The starting design was a nanobody that lay against a PD(D/E)XK endonuclease domain-containing protein, with its CDR3 along a strand of the target and its CDR2 on a helix. All structures and binding effects described here came from computation rather than measurement.

Target sequence: MTSLIRNRNQVKQVIDFTGVQNGNMHPSDVDFVLEFDNHVLILGEVKRKYNKIPTGQKLILERIIDKWGEGGIALKVEHEYKDDKTNIPLDECVVTARYYKGNWTYFKEPKNFISYINKIGKHFNCSKCKF

Starting nanobody: QVQLVETGGGLVQAGGSLRLSCAASGNIFGIVLMGWFRQAPGKQRELVAAIFSNGKDIYADSVKGRFTISRDNTKGSVYLQMNSLKPEDTAVYYCAALQSARGGIGRAYWGRGTQVTVSS

The predicted pose of the binder on its target:
Amino acid sequence: MTSLIRNRNQVKQVIDFTGVQNGNMHPSDVDFVLEFDNHVLILGEVKRKYNKIPTGQKLILERIIDKWGEGGIALKVEHEYKDDKTNIPLDECVVTARYYKGNWTYFKEPKNFISYINKIGKHFNCSKCKF
Amino acid sequence: QVQLVETGGGLVQAGGSLRLSCAASGNIFGIVLMGWFRQAPGKQRELVAAIFSNGKDIYADSVKGRFTISRDNTKGSVYLQMNSLKPEDTAVYYCAALQSARGGIGRAYWGRGTQVTVSS
Repeated sequence: MTSLIRNRNQVKQVIDFTGVQNGNMHPSDVDFVLEFDNHVLILGEVKRKYNKIPTGQKLILERIIDKWGEGGIALKVEHEYKDDKTNIPLDECVVTARYYKGNWTYFKEPKNFISYINKIGKHFNCSKCKF
Repeated sequence: QVQLVETGGGLVQAGGSLRLSCAASGNIFGIVLMGWFRQAPGKQRELVAAIFSNGKDIYADSVKGRFTISRDNTKGSVYLQMNSLKPEDTAVYYCAALQSARGGIGRAYWGRGTQVTVSS
């Protein structure tokens, strides 16, 4: 299922993995950013299933989240698409790891991306953090 | 959209100084973090320094005490003062911005980079 980005509390978004911005390809160490009211910060890296986040990218996410402080989370997000030219709907992505309060947690059962973002919003009592 | 343009790179002798500038243009509201990353040939990109909109900063251990990041929130500009440069600081330096989006998912934006070369 493919979802379009919407400007509402329950927005579903498409992550463009081609890396093209303004006609250029650039490597990215942070694939998405969600920030709410200088309180909740969610950063993420999106990988094809089974791919690791390189150690350098993990350090970058950790340093940003650690300096942010309370409400900072980094996520590892995975998808199973094999065609690099396909836009990937967020509701077909899963969260497989989380960095929170100095610790990485690796989930045995992947979490649906949309559902997990909503769970974070409930955890921090952040009503804007909801799809 | 945000466009980032780096200036101030160049060739400098070890022990010298350079000042990098990055100008953001376009819709610059909602930028949470701006900073500098670098990539030397054959190496992974690494964070050099970054600064949040509230003034908190981050430095790589290898540059602490030598580099200083600053930000002009009104102009969407970030600056990196690089002192006591060493040959191992040689890299392409990229400006980056992390921007939140209203009612959606924000993105990172990257400049095209500026070369810094430190000769011995």

Residues are numbered sequentially along each chain, not by an antibody scheme. In CDR3, G106 formed a backbone hydrogen bond with target V33, flanked by the hydrophobic contacts of L98 and I105. The nanobody's L33, F37, F52 and I58 covered the helix bearing target I60, I64, K67 and W68, while its D61 formed a salt bridge with target R63. Each mutant was compared with the template, the best design up to that point.

## Mutant 1: L98Y/I105L

In CDR3, L98 rested against target V30, V33 and L43, and I105 against target F32, L34 and L90. With both replaced, predicted affinity rose, and this mutant became the template. Y98 kept its predecessor's partners and also reached target I64, while L105 added target I15. Both probably filled their hydrophobic sites more completely, though their contributions could not be separated.

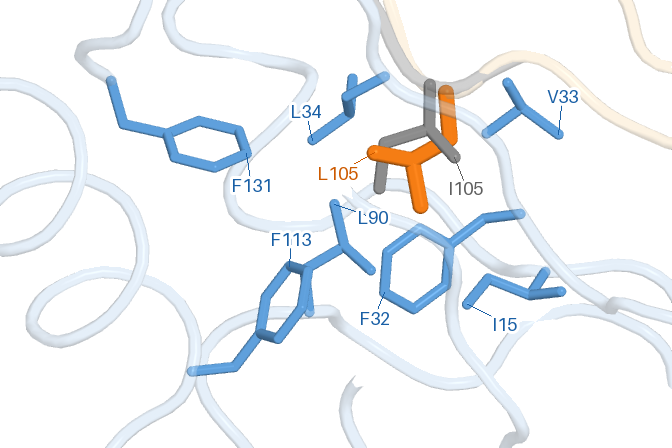
I105L among target I15, F32, L34 and L90, with the old side chain gray, the new one orange and target residues blue. These views use one predicted model apiece and draw its polar contacts as dashes; the description keeps to bonds found in a majority of the models.

## Mutant 2: V32Y/Y109N

V32 in CDR1 touched target E35 and W68, whereas Y109 in CDR3 had no stable partner. Computed binding went down sharply. The mutant could not be placed reliably on the target. Tyrosine may have been too large for the valine's site, but either mutation could have contributed.

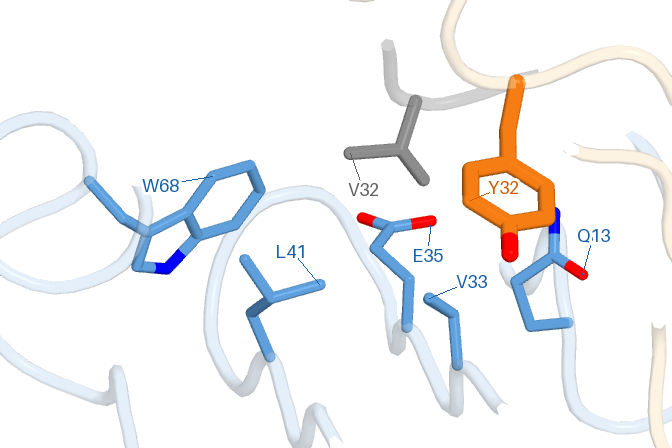
V32Y near target V33, E35, L41 and W68.

## Mutant 3: I58F/S100D

I58 in CDR2 lay on target R63, I64 and K67, and S100 in CDR3 met target S3. The mutant was predicted to bind far more weakly, and its orientation was uncertain. A rigid ring may have fitted the helix poorly, or aspartate may have been repelled by nearby target E35.

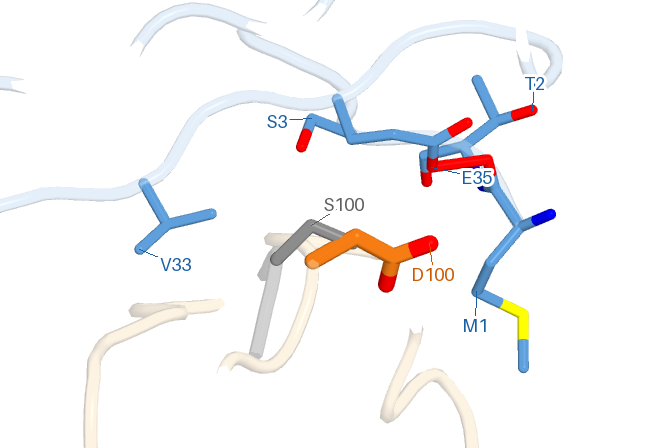
S100D, overlaid on the template's pose, near target S3, V33 and E35.

## Mutant 4: G104S/A108W

Both CDR3 residues made only light contact, G104 with target L4, Q10 and L34, and A108 with target V30. Predicted affinity fell steeply, and no dependable complex emerged. Light contact need not mean spare room: glycine permits unusual backbone angles, and tryptophan needs much more space than alanine.

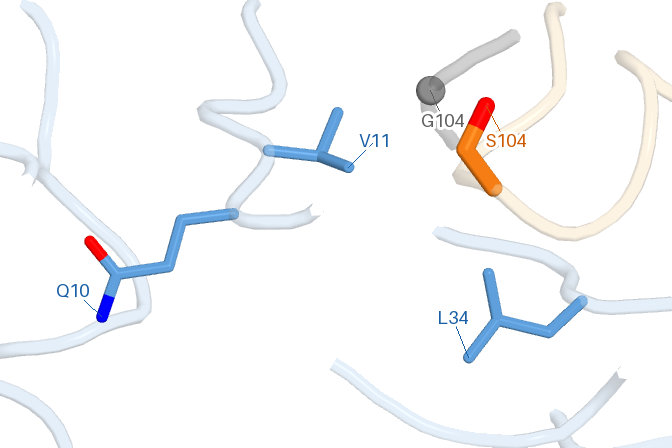
G104S beside target Q10, V11 and L34.

## Mutant 5: I58V/R107M

This pair shortened I58, which contacted target R63, I64 and K67, and uncharged R107, which grazed target D31, F32 and V33 from CDR3. A large drop in computed binding followed, with no well-defined binding mode. Valine may have covered less of the helix, and methionine would have lost any attraction to the acidic target D31.

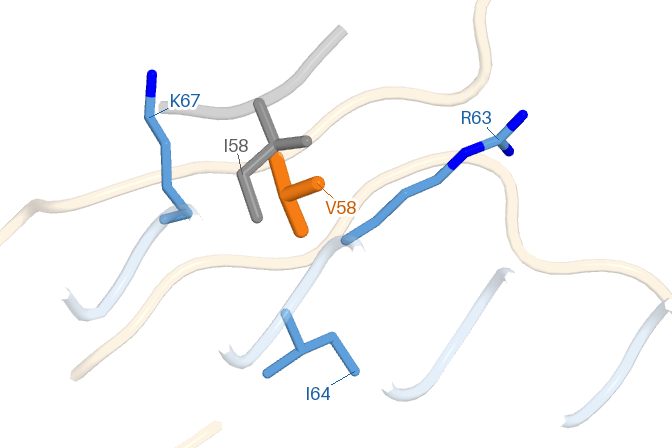
I58V facing target R63, I64 and K67.

## Mutant 6: L33R/G104N

L33 in CDR1 sat against target I64, and G104 brushed target L4, Q10 and L34. Much weaker binding was predicted, and the nanobody's position was unresolved. Burying a charge against isoleucine is generally costly, and the loss of glycine may again have strained CDR3.

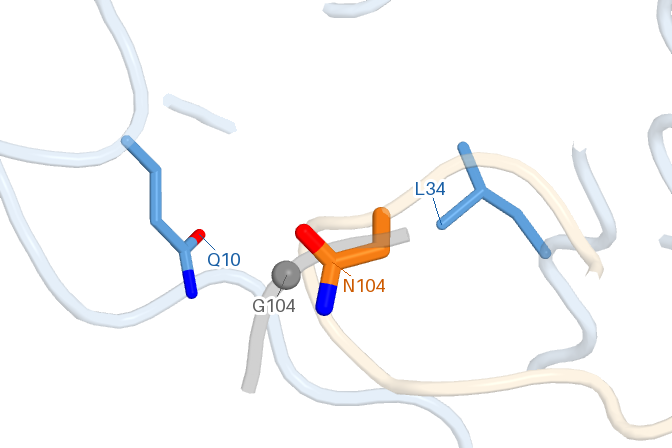
G104N, superimposed on the template's pose, beside target Q10 and L34.

## Mutant 7: Y98L/S100T

Y98, which touched target V30, V33, L43 and I64, reverted to leucine, while S100, next to target S3, gained a methyl group. Predicted affinity fell. L98 no longer reached target I64, although T100 hydrogen-bonded to target S3 and the backbone of target E35. Elsewhere, L47 met target R63, R107 formed a salt bridge with target D16, and R102 was no longer near the like-charged target R6. That these gains did not compensate suggested that tyrosine's reach mattered, although threonine could have carried its own cost.

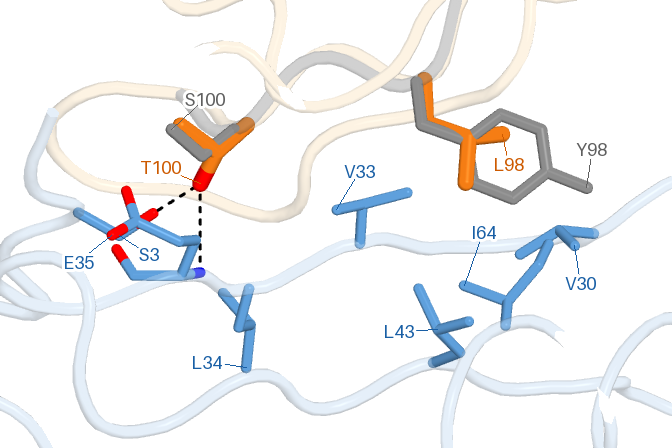
Y98L/S100T with target S3, V30, V33, E35, L43 and I64.

## Mutant 8: Y98I/G104L

Y98 spanned the target's strands and helix from V30, V33 and L43 to I64, while G104 skimmed target L4, Q10 and L34. Computed binding went down by a wide margin, leaving no trustworthy pose. Isoleucine was probably too short to span the same surface, and leucine may have crowded the CDR3 turn.

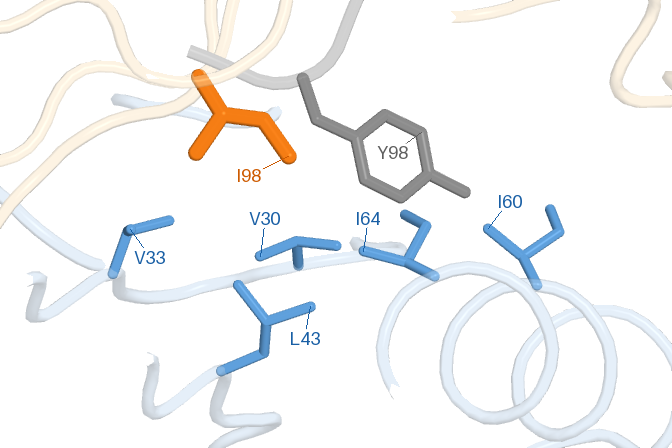
Y98I near target V30, V33, L43, I60 and I64.

## Mutant 9: N54G/G106N

N54 in CDR2 touched target N38 lightly, and G106 supplied the backbone hydrogen bond to target V33. This mutant was predicted to bind much more weakly and had no convincing placement. A side chain at position 106 may have kept the backbones apart, though added flexibility in CDR2 could also have mattered.

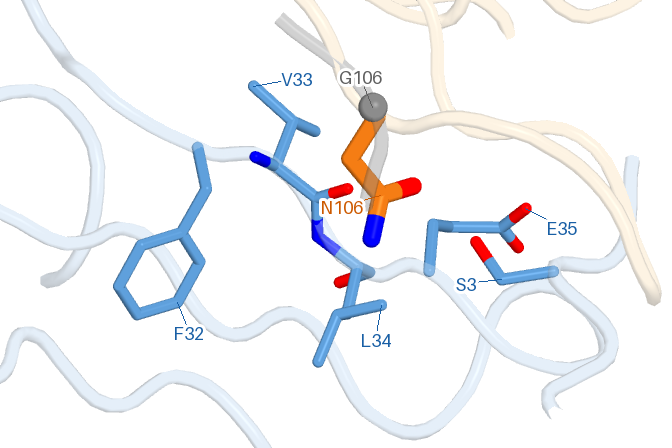
G106N, laid over the template's pose, beside target F32, V33 and L34.

## Mutant 10: A101F/A108S

Of these CDR3 alanines, A101 lay loosely against target T2, S3 and L4, and A108 against target V30. The fall in predicted affinity was large, and the complex was poorly defined. The earlier contacts offered little explanation, although phenylalanine might have displaced the target's N-terminal segment.

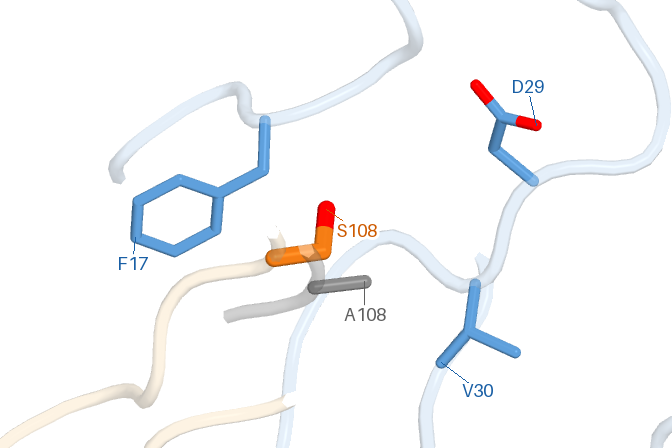
A108S near target F17, D29 and V30.

## Mutant 11: V32L/G104L

V32 contacted target E35 and W68, and G104 lay at the edge of target L4, Q10 and L34. Computed binding went down heavily. The nanobody shifted, and neither leucine found a consistent partner. F52 lost target I64, Y98 lost target L43, and G103 lost its backbone hydrogen bond to target L4. Added bulk at either site may have pushed the whole nanobody out of register.

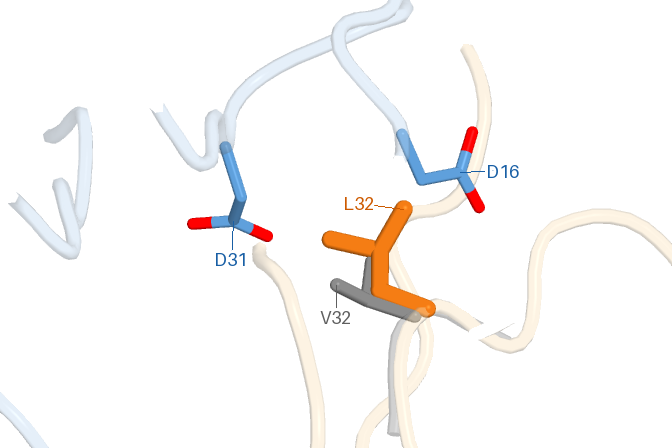
V32L near target D16 and D31, with the template overlaid on the mutant's pose.

## Mutant 12: S100T/A101G

These neighbours faced the target's N-terminus, S100 contacting S3 and A101 grazing T2, S3 and L4. Predicted affinity fell markedly, and no reliable arrangement was found. Since T100 had been compatible with a defined complex in mutant 7, a loop loosened by glycine was a plausible cause, although the backgrounds also differed at position 98.

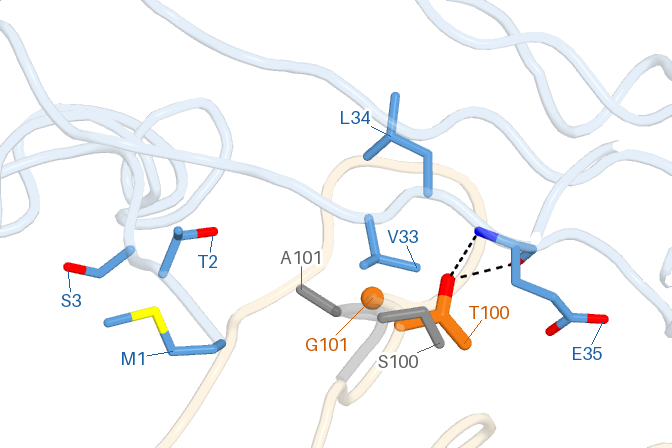
S100T/A101G alongside target M1, T2, S3 and E35.

## Mutant 13: N54Y/L105Y

N54 only skirted target N38, whereas L105 nestled among target I15, F32, L34 and L90. The prediction was for far weaker binding, with the docking left uncertain. A site that accepted isoleucine and leucine may have been too tight or too nonpolar for tyrosine, but Y54 could not be excluded as the cause.

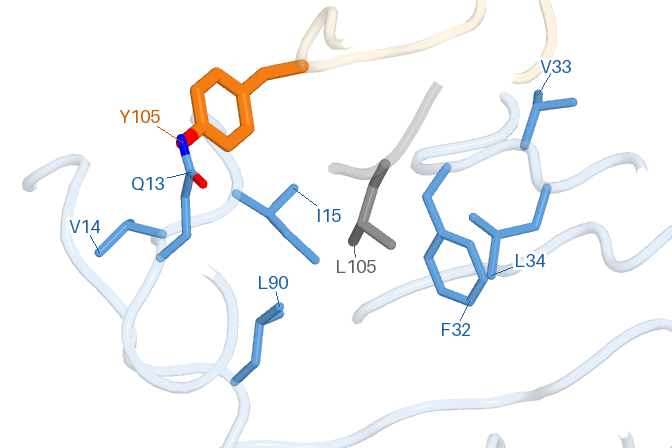
L105Y, placed on the template's pose, among target I15, F32, L34 and L90.

## Mutant 14: G106S/A108L

G106 paired with the backbone of target V33, and A108 made slight contact with target V30. Computed binding dropped sharply, and the mutant lacked a credible pose. Both mutations added volume where CDR3 ran close to the target strand, so crowding was a likely explanation.

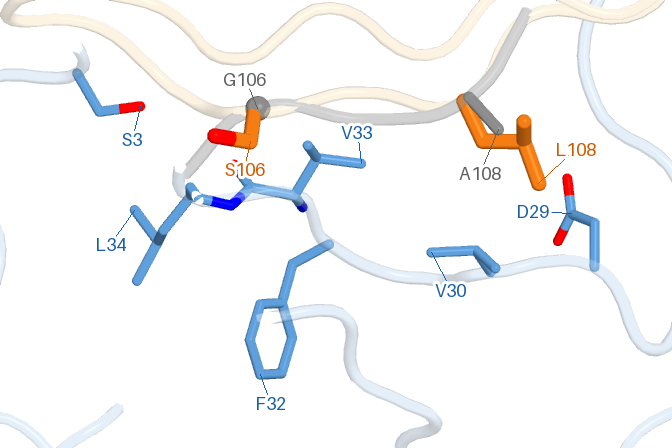
G106S/A108L, overlaid on the template's pose, along target V30, F32, V33 and L34.

## Mutant 15: F52L/Y109N

F52 in CDR2 lay across target I64, K67 and W68, while Y109 had no persistent contact. The mutant was predicted to bind more tightly and became the template. L52 retained target K67 and W68 but gave up I64, and N109 lightly touched target Q21. Nearby, S53 gained hydrogen bonds to target N38, and V32 exchanged target W68 for L41; R102 also moved out of range of target R6. The smaller leucine may have let the loops settle differently, although neither mutation was tested alone. The tolerance of N109 here pointed to V32Y as the likelier problem in mutant 2.

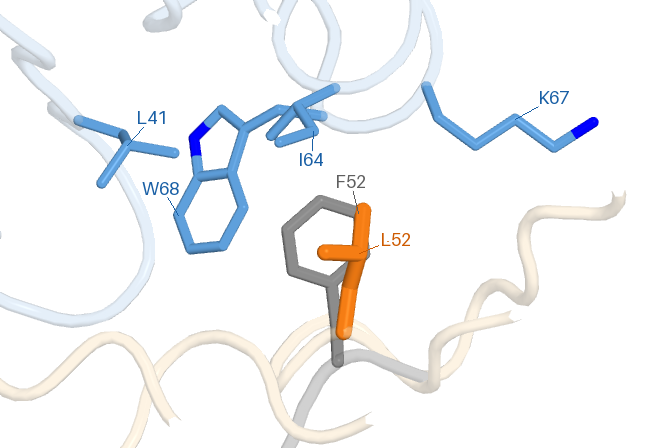
F52L beside target L41, I64, K67 and W68.

## The final design

The best design was mutant 15, which carried F52L/L98Y/I105L/Y109N. It had a confidently modelled interface and was predicted to bind far more tightly than the starting nanobody.

Final nanobody: QVQLVETGGGLVQAGGSLRLSCAASGNIFGIVLMGWFRQAPGKQRELVAAILSNGKDIYADSVKGRFTISRDNTKGSVYLQMNSLKPEDTAVYYCAAYQSARGGLGRANWGRGTQVTVSS

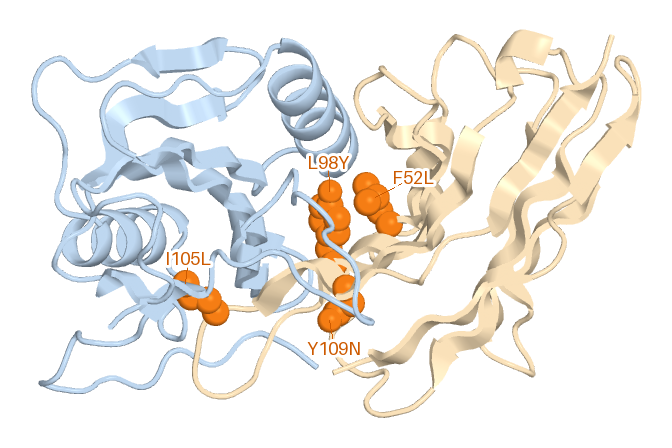
The final complex, with the target pale blue, the nanobody pale orange and the side chains that differ from the start as orange spheres.

## What the target favored

The predictions favored hydrophobic side chains of well-matched size: tyrosine at nanobody position 98, bridging target V30, V33, L43 and I64, and leucine at 105, against target F32, L34 and L90. The target helix was best covered by the nanobody's L33, F37, L52 and I58, with D61 opposite target R63. At the margins, V32 met target E35 and L41, and the polar S53 bonded to target N38.

They also favored a slim CDR3 that bound through its backbone, with A101, G103 and G104 bonding to target L4, G106 to target V33, and A108 to target Q21. Every mutant that replaced G104, G106, A101, A108 or I58, or enlarged V32, had much lower predicted affinity, as did those with arginine at 33 or tyrosine at 105. Because mutations always came in pairs, these were cautions rather than isolated effects, but together they argued against adding bulk or buried charge where the nanobody already lay close to the target.